Side chains at an antibody interface with a bacterial dehydrogenase domain

Target sequence: MRFHRLIHLFERQQQAKHWEELTQRPAPDVTVGIMGLGKLGEALARQLKTLNYRLIGYRRSAVEIEGVEIFHGADQVKTFLGRAEILVLLMPATQETRHILNEETLAYLPTGAFVINAGRGDLIDEPALLSALDSGHLGGAALDVFEQEPLPEENPLWNHPKVLVTPHIGSITFPPTACRYIADAIRDHKATGQWPNLVKTEAGY

Starting antibody Fv: VH: EVQLVQSGAEVKKPGESLRISCKGSGYDFEDYWLTWVRQMPGKGLEWMGRILAWMGLTNYSPSFQGHVTISADKSISTAYLQWSSLKASDTAMYYCARNGSYDSYGLDYWGQGTLVTVSS VL: DIQMTQSPSSLSASVGDRVTITCRASQSISKYLNWYQQKPGKAPKLLIYAASSLQSGVPSRFSGSGSGTDFTLTISSLQPEDFATYYCQQDYSGSRETFGQGTKVEIK

The target is a D-isomer specific 2-hydroxyacid dehydrogenase NAD-binding domain-containing protein from a Gammaproteobacteria bacterium. The site centres on its loop from Gln95 to Asn102 and the helix that follows. Tyr58, Arg60 and Val77 lie on the side facing VH, and Asp125, Pro127 and Glu147 on the side facing VL.

Antibody residues are always marked VH or VL and numbered sequentially along each chain; unmarked residues are the target's. All structures and outcomes here are computed, and none is confirmed by experiment. Each mutant is compared with the baseline, the best design so far.

Do VL Tyr32→Phe and VL Tyr92→Leu together leave binding unchanged?

Prediction: No, binding goes down sharply, and the mutant has no reliable pose. In the starting design, VL Tyr32 in CDR-L1 rests against Glu147 and hydrogen bonds to it, backbone included. VL Tyr92 in CDR-L3 lies on Pro127 and bonds to Glu126 and, through its backbone, to His99. Both replacements remove a hydroxyl, and this pair alone cannot show which matters.

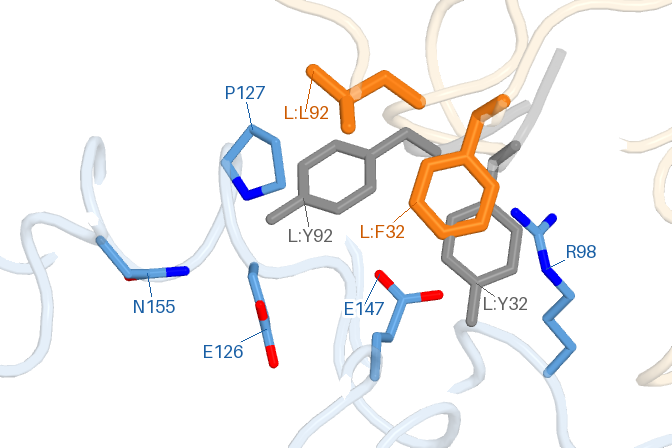
VL Tyr32→Phe and VL Tyr92→Leu near Glu126, Pro127 and Glu147, with old side chains gray, new ones orange and target residues blue. These views use one predicted model apiece and draw its polar contacts as dashes; the description keeps to bonds found in a majority of the models.

Is VH Leu52→Lys harmful or helpful?

Prediction: Very harmful, apparently. VH Leu52 in CDR-H2 packs against Glu96, so lysine might seem a natural salt-bridge partner, yet no convincing complex forms. A long, charged side chain may fit poorly where a compact, nonpolar one sits.

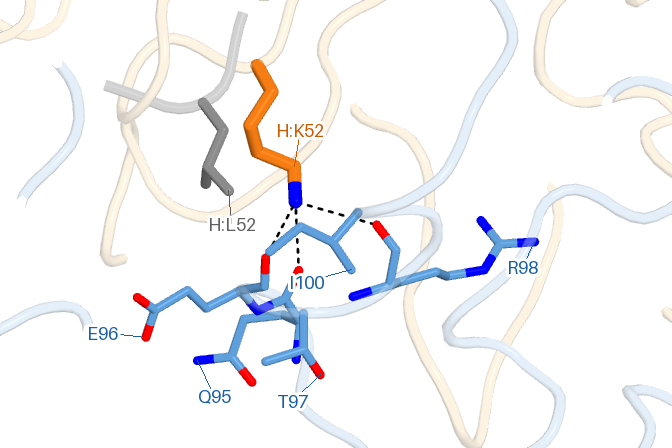
VH Leu52→Lys beside Glu96, Arg98 and Ile100.

What does VH Leu52→Ala do to affinity for the target?

Prediction: Lowers it greatly, again leaving the pose uncertain. Alanine adds no charge but is probably too short to reach Glu96. Together, the two replacements suggest that this position needs both leucine's bulk and its nonpolar character.

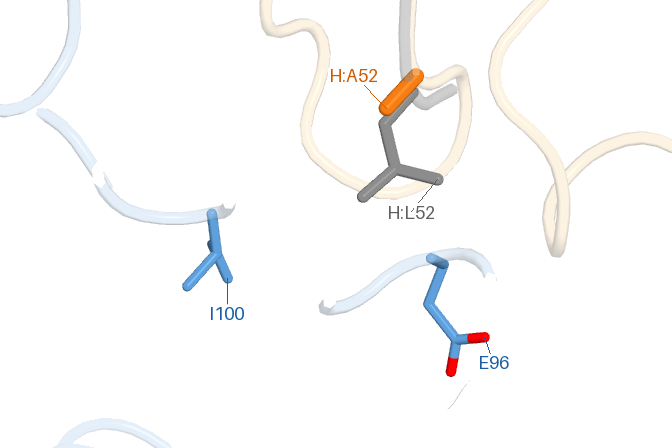
VH Leu52→Ala with Glu96 and Ile100.

Does VL Arg96→Lys leave binding unchanged?

Prediction: Yes, essentially unchanged. VL Arg96 in CDR-L3 forms salt bridges with Glu103 and Glu104, while lysine keeps only the Glu103 pairing. Elsewhere, VH Tyr102 loses touch with Ala93. A positive charge facing Glu103 seems to be enough, but with no gain the baseline keeps arginine.

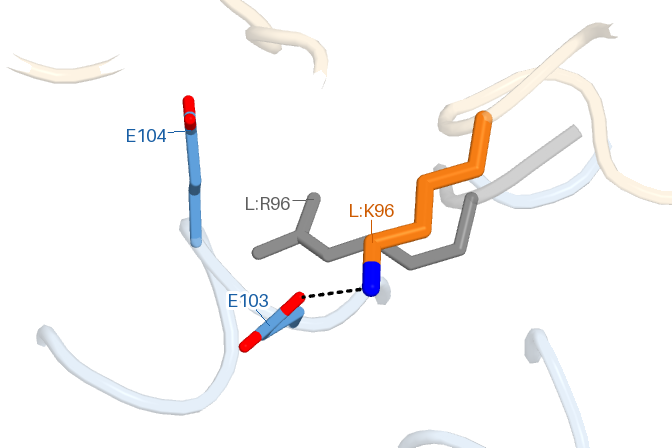
VL Arg96→Lys with Glu103 and Glu104.

Is combining VH Asp103→Glu with VH Asp108→Ala harmful or helpful?

Prediction: Helpful, apparently, and this mutant becomes the baseline. Neither CDR-H3 position makes lasting contact with the target, before or after, but nearby VH Tyr102 gains a hydrogen bond to Asp122. The loop may settle differently, or shedding a negative charge may suit this acid-rich site. Neither replacement can be credited alone.

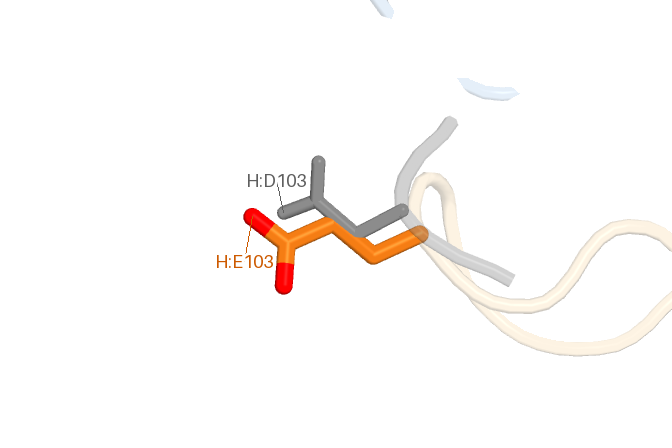
VH Asp103→Glu, with no target residue close enough to draw.

What does VH Asn59→Asp do to affinity?

Prediction: Lowers it steeply, with no dependable pose. VH Asn59 in CDR-H2 hydrogen bonds to Asn102 and Glu104 and nestles against the latter. Aspartate has nearly the same shape, but it gives up the amide's hydrogen-bond donor and would put a negative charge beside Glu104, a likely source of repulsion.

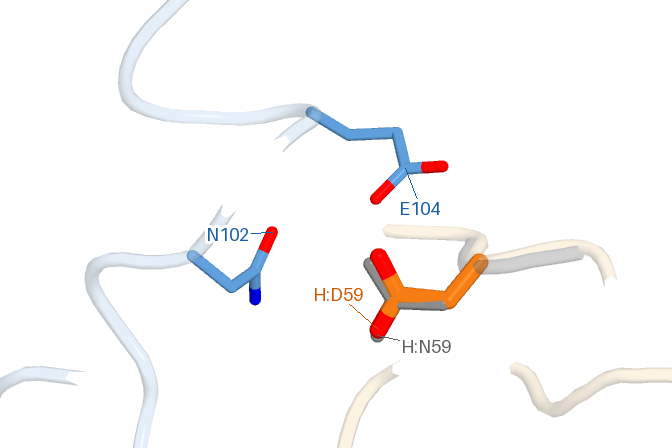
VH Asn59→Asp, overlaid on the earlier design's pose, with Asn102 and Glu104.

Does VH Asn59→Tyr leave binding unchanged?

Prediction: No, binding goes down a long way, and the antibody finds no clear position. Tyrosine is neutral, so charge cannot be the whole story here. Its large ring probably cannot fit where the small amide meets Asn102 and Glu104.

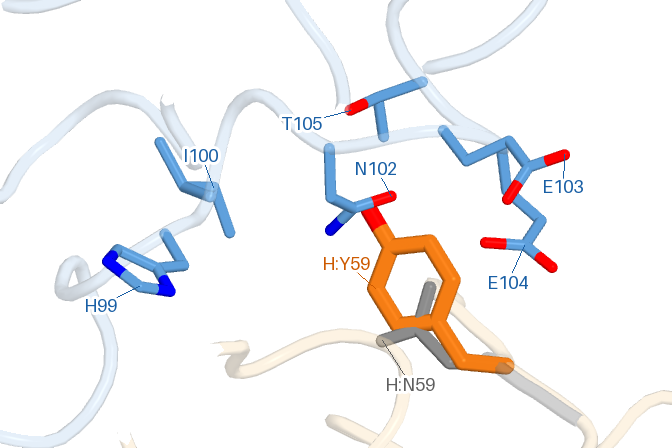
VH Asn59→Tyr, overlaid on the earlier design's pose, among His99, Asn102, Glu104 and Thr105.

Is pairing VH Asn59→Gln with VL Tyr32→Asp harmful or helpful?

Prediction: Strongly harmful, apparently, with no trustworthy complex. Glutamine keeps the amide but extends it by a carbon, which could misplace the bonds to Asn102 and Glu104. VL Tyr32 lies against Arg98 and Glu147 and bonds to the latter, so aspartate would remove that ring and set acid against acid. Either change could be responsible.

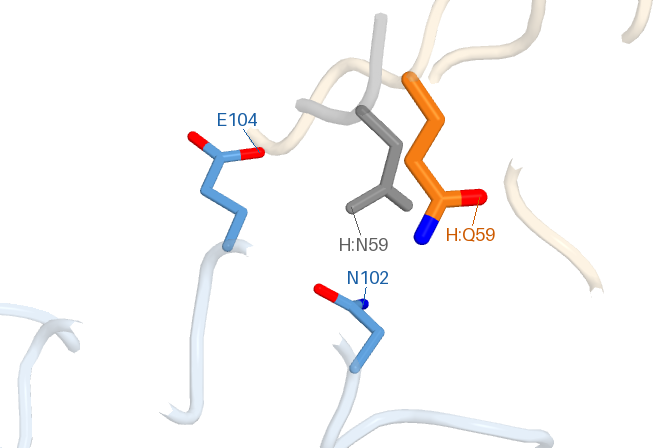
VH Asn59→Gln with Asn102 and Glu104.

What does VL Tyr92→Leu do to affinity on its own?

Prediction: Raises it, giving a new baseline. By this stage the tyrosine's only contact is with Pro127. Leucine keeps that nonpolar packing and adds a backbone hydrogen bond to Arg98.

CDR-H1 adjusts too. VH Asp31 trades a like-charge encounter with Glu96 for a bond between their backbones, VH Tyr32 shifts from Gln95 to Glu96, and VH Trp33 moves its hydrogen bond from the backbone of Glu96 to that of Arg98. The smaller side chain may let the Fv seat better. This also casts suspicion on VL Tyr32→Phe in the first mutant, although the baseline has since changed.

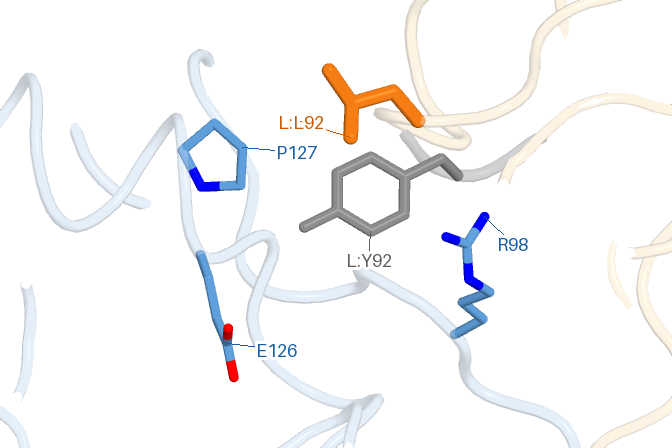
VL Tyr92→Leu with Arg98, Glu126 and Pro127.

Does VH Tyr105→Met leave binding unchanged?

Prediction: No, binding goes down heavily, and the pose becomes unreliable. VH Tyr105 in CDR-H3 packs against Arg98 and hydrogen bonds to Glu147. Methionine offers neither a flat aromatic face for the arginine nor a hydroxyl for the glutamate, which plausibly explains the drop.

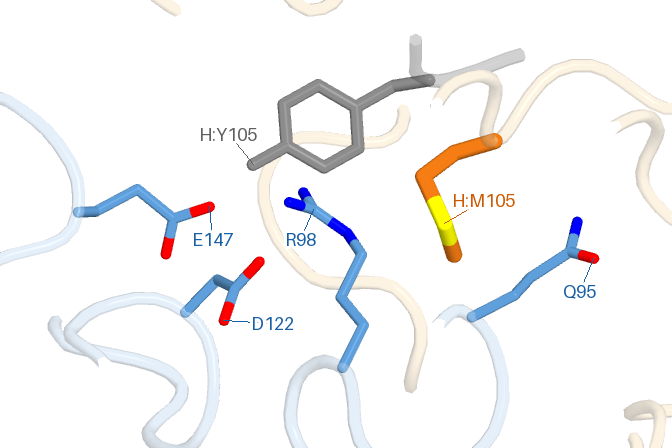
VH Tyr105→Met near Arg98 and Glu147.

Is VH Tyr102→Arg harmful or helpful?

Prediction: Helpful, apparently, and the replacement joins the baseline. The CDR-H3 tyrosine leans on Arg120 and makes a backbone hydrogen bond to Glu96. Arginine keeps the packing, loses that bond and brings like charges together, while VH Arg50 loses its bond to the Arg98 backbone. These contacts do not explain the gain. Arginines can stack, and acidic Glu96 and Asp122 might offset the repulsion, but no new salt bridge appears.

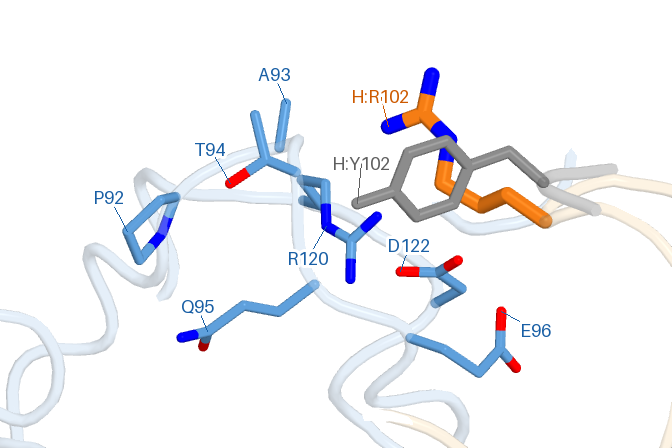
VH Tyr102→Arg with Glu96, Arg120 and Asp122.

What do VH Leu57→Gln and VH Asn99→His together do to affinity?

Prediction: They lower it. VH Leu57 in CDR-H2 covers Val77, Ile100 and Thr105, whereas polar glutamine reaches only Thr105. VH Met55 also slips away from Met35. VH position 99 in CDR-H3 has no stable target contact either way, so weaker hydrophobic packing is the likelier cause, though histidine could act indirectly.

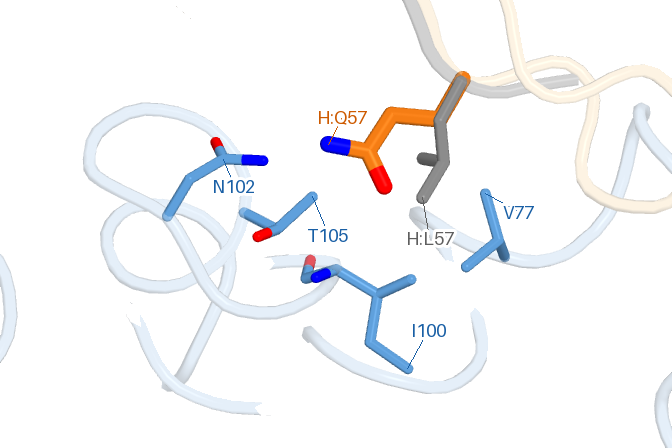
VH Leu57→Gln with Val77, Ile100 and Thr105.

Do VL Ser93→Glu and VL Gly94→Asn together leave binding unchanged?

Prediction: No, binding goes down drastically, with no settled pose. In CDR-L3, VL Ser93 hydrogen bonds to Asp125, and the VL Gly94 backbone bonds to His99. Glutamate would face another acid, and asparagine could crowd or reshape the loop. Their effects cannot be separated here.

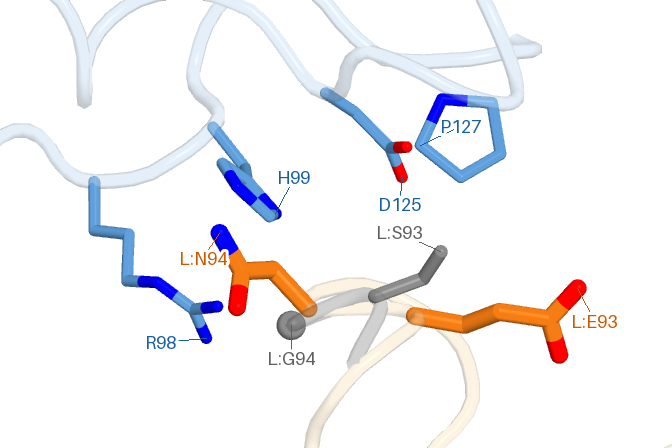
VL Ser93→Glu and VL Gly94→Asn, overlaid on the earlier design's pose, near His99, Asp125 and Pro127.

Is combining VH Leu57→Met with VL Leu92→Glu harmful or helpful?

Prediction: Very harmful, apparently, and no credible complex emerges. Methionine preserves nonpolar character, though not leucine's branched shape, against Val77, Ile100 and Thr105. Glutamate looks more disruptive, since it puts a charge where VL Leu92 meets Pro127, near acidic Glu126. Neither replacement is tested alone, so that remains an inference.

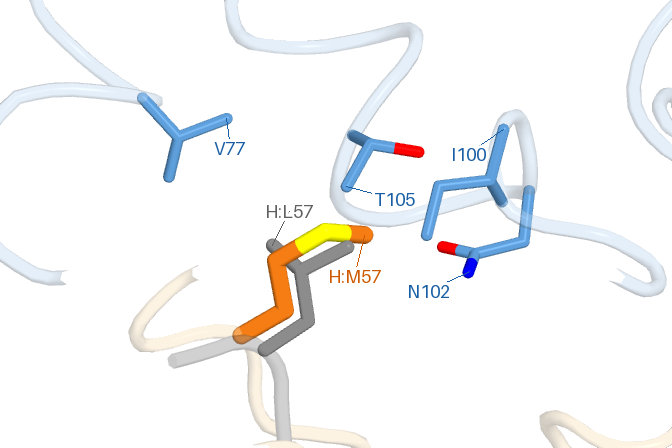
VH Leu57→Met with Val77, Ile100 and Thr105.

What do VH Met55→Tyr and VH Asn59→Thr together do to affinity?

Prediction: They lower it severely, leaving the pose in doubt. Flexible VH Met55 in CDR-H2 fits among Met35, Tyr58, Val77 and Ile100, where a rigid ring may be too bulky. Threonine is shorter than VH Asn59 and may miss its hydrogen bond to Asn102. Either could account for the loss.

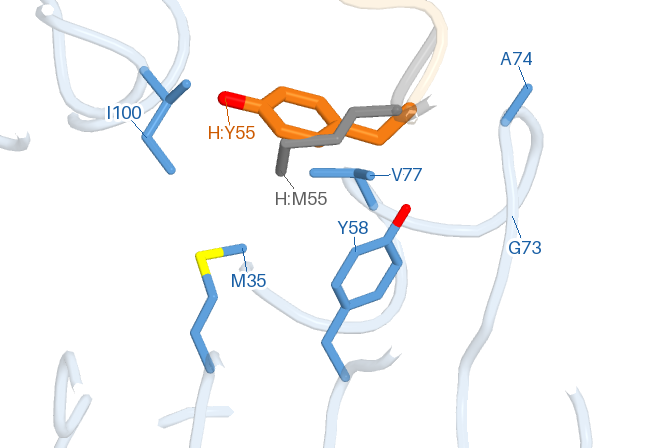
VH Met55→Tyr, overlaid on the earlier design's pose, among Met35, Tyr58, Val77 and Ile100.

The best design overall carries VH Tyr102→Arg, VH Asp103→Glu, VH Asp108→Ala and VL Tyr92→Leu. Its predicted binding is far better than the starting design's, and its interface is modelled with confidence.

Final sequence: VH: EVQLVQSGAEVKKPGESLRISCKGSGYDFEDYWLTWVRQMPGKGLEWMGRILAWMGLTNYSPSFQGHVTISADKSISTAYLQWSSLKASDTAMYYCARNGSRESYGLAYWGQGTLVTVSS VL: DIQMTQSPSSLSASVGDRVTITCRASQSISKYLNWYQQKPGKAPKLLIYAASSLQSGVPSRFSGSGSGTDFTLTISSLQPEDFATYYCQQDLSGSRETFGQGTKVEIK

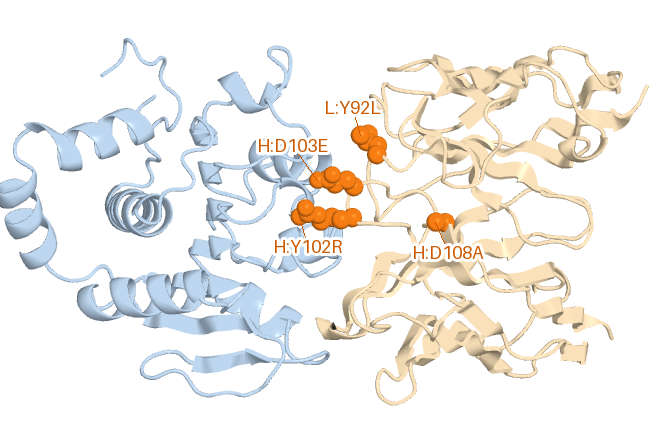
The final complex, with the target pale blue, the antibody pale orange and side chains that differ from the start as orange spheres.

For this target, the predictions favor nonpolar side chains of the right size in CDR-H2: leucine at VH 52, and VH Met55 and VH Leu57 over the patch around Val77 and Ile100. They favor asparagine at VH 59 facing Asn102, since every mutant that changes it fares much worse, and tyrosines at VH 105 against Arg98 and VL 32 against Glu147. In CDR-L3 they favor leucine at VL 92 on Pro127, small residues at VL 93 and 94, and either arginine or lysine at VL 96 opposite Glu103. VH Glu30 and VH Asp31 pairing with Arg60, and VH Trp33 and VH Trp54, also carry the modelled interface but are never varied.

The predictions also favor arginine at VH 102 and the paired changes at VH 103 and 108, for less clear reasons. They disfavor shrinking or charging VH 52 and, with less certainty where replacements come in pairs, polar or bulky groups on the hydrophobic patch and new acids beside Glu104, Asp125, Glu126 or Glu147.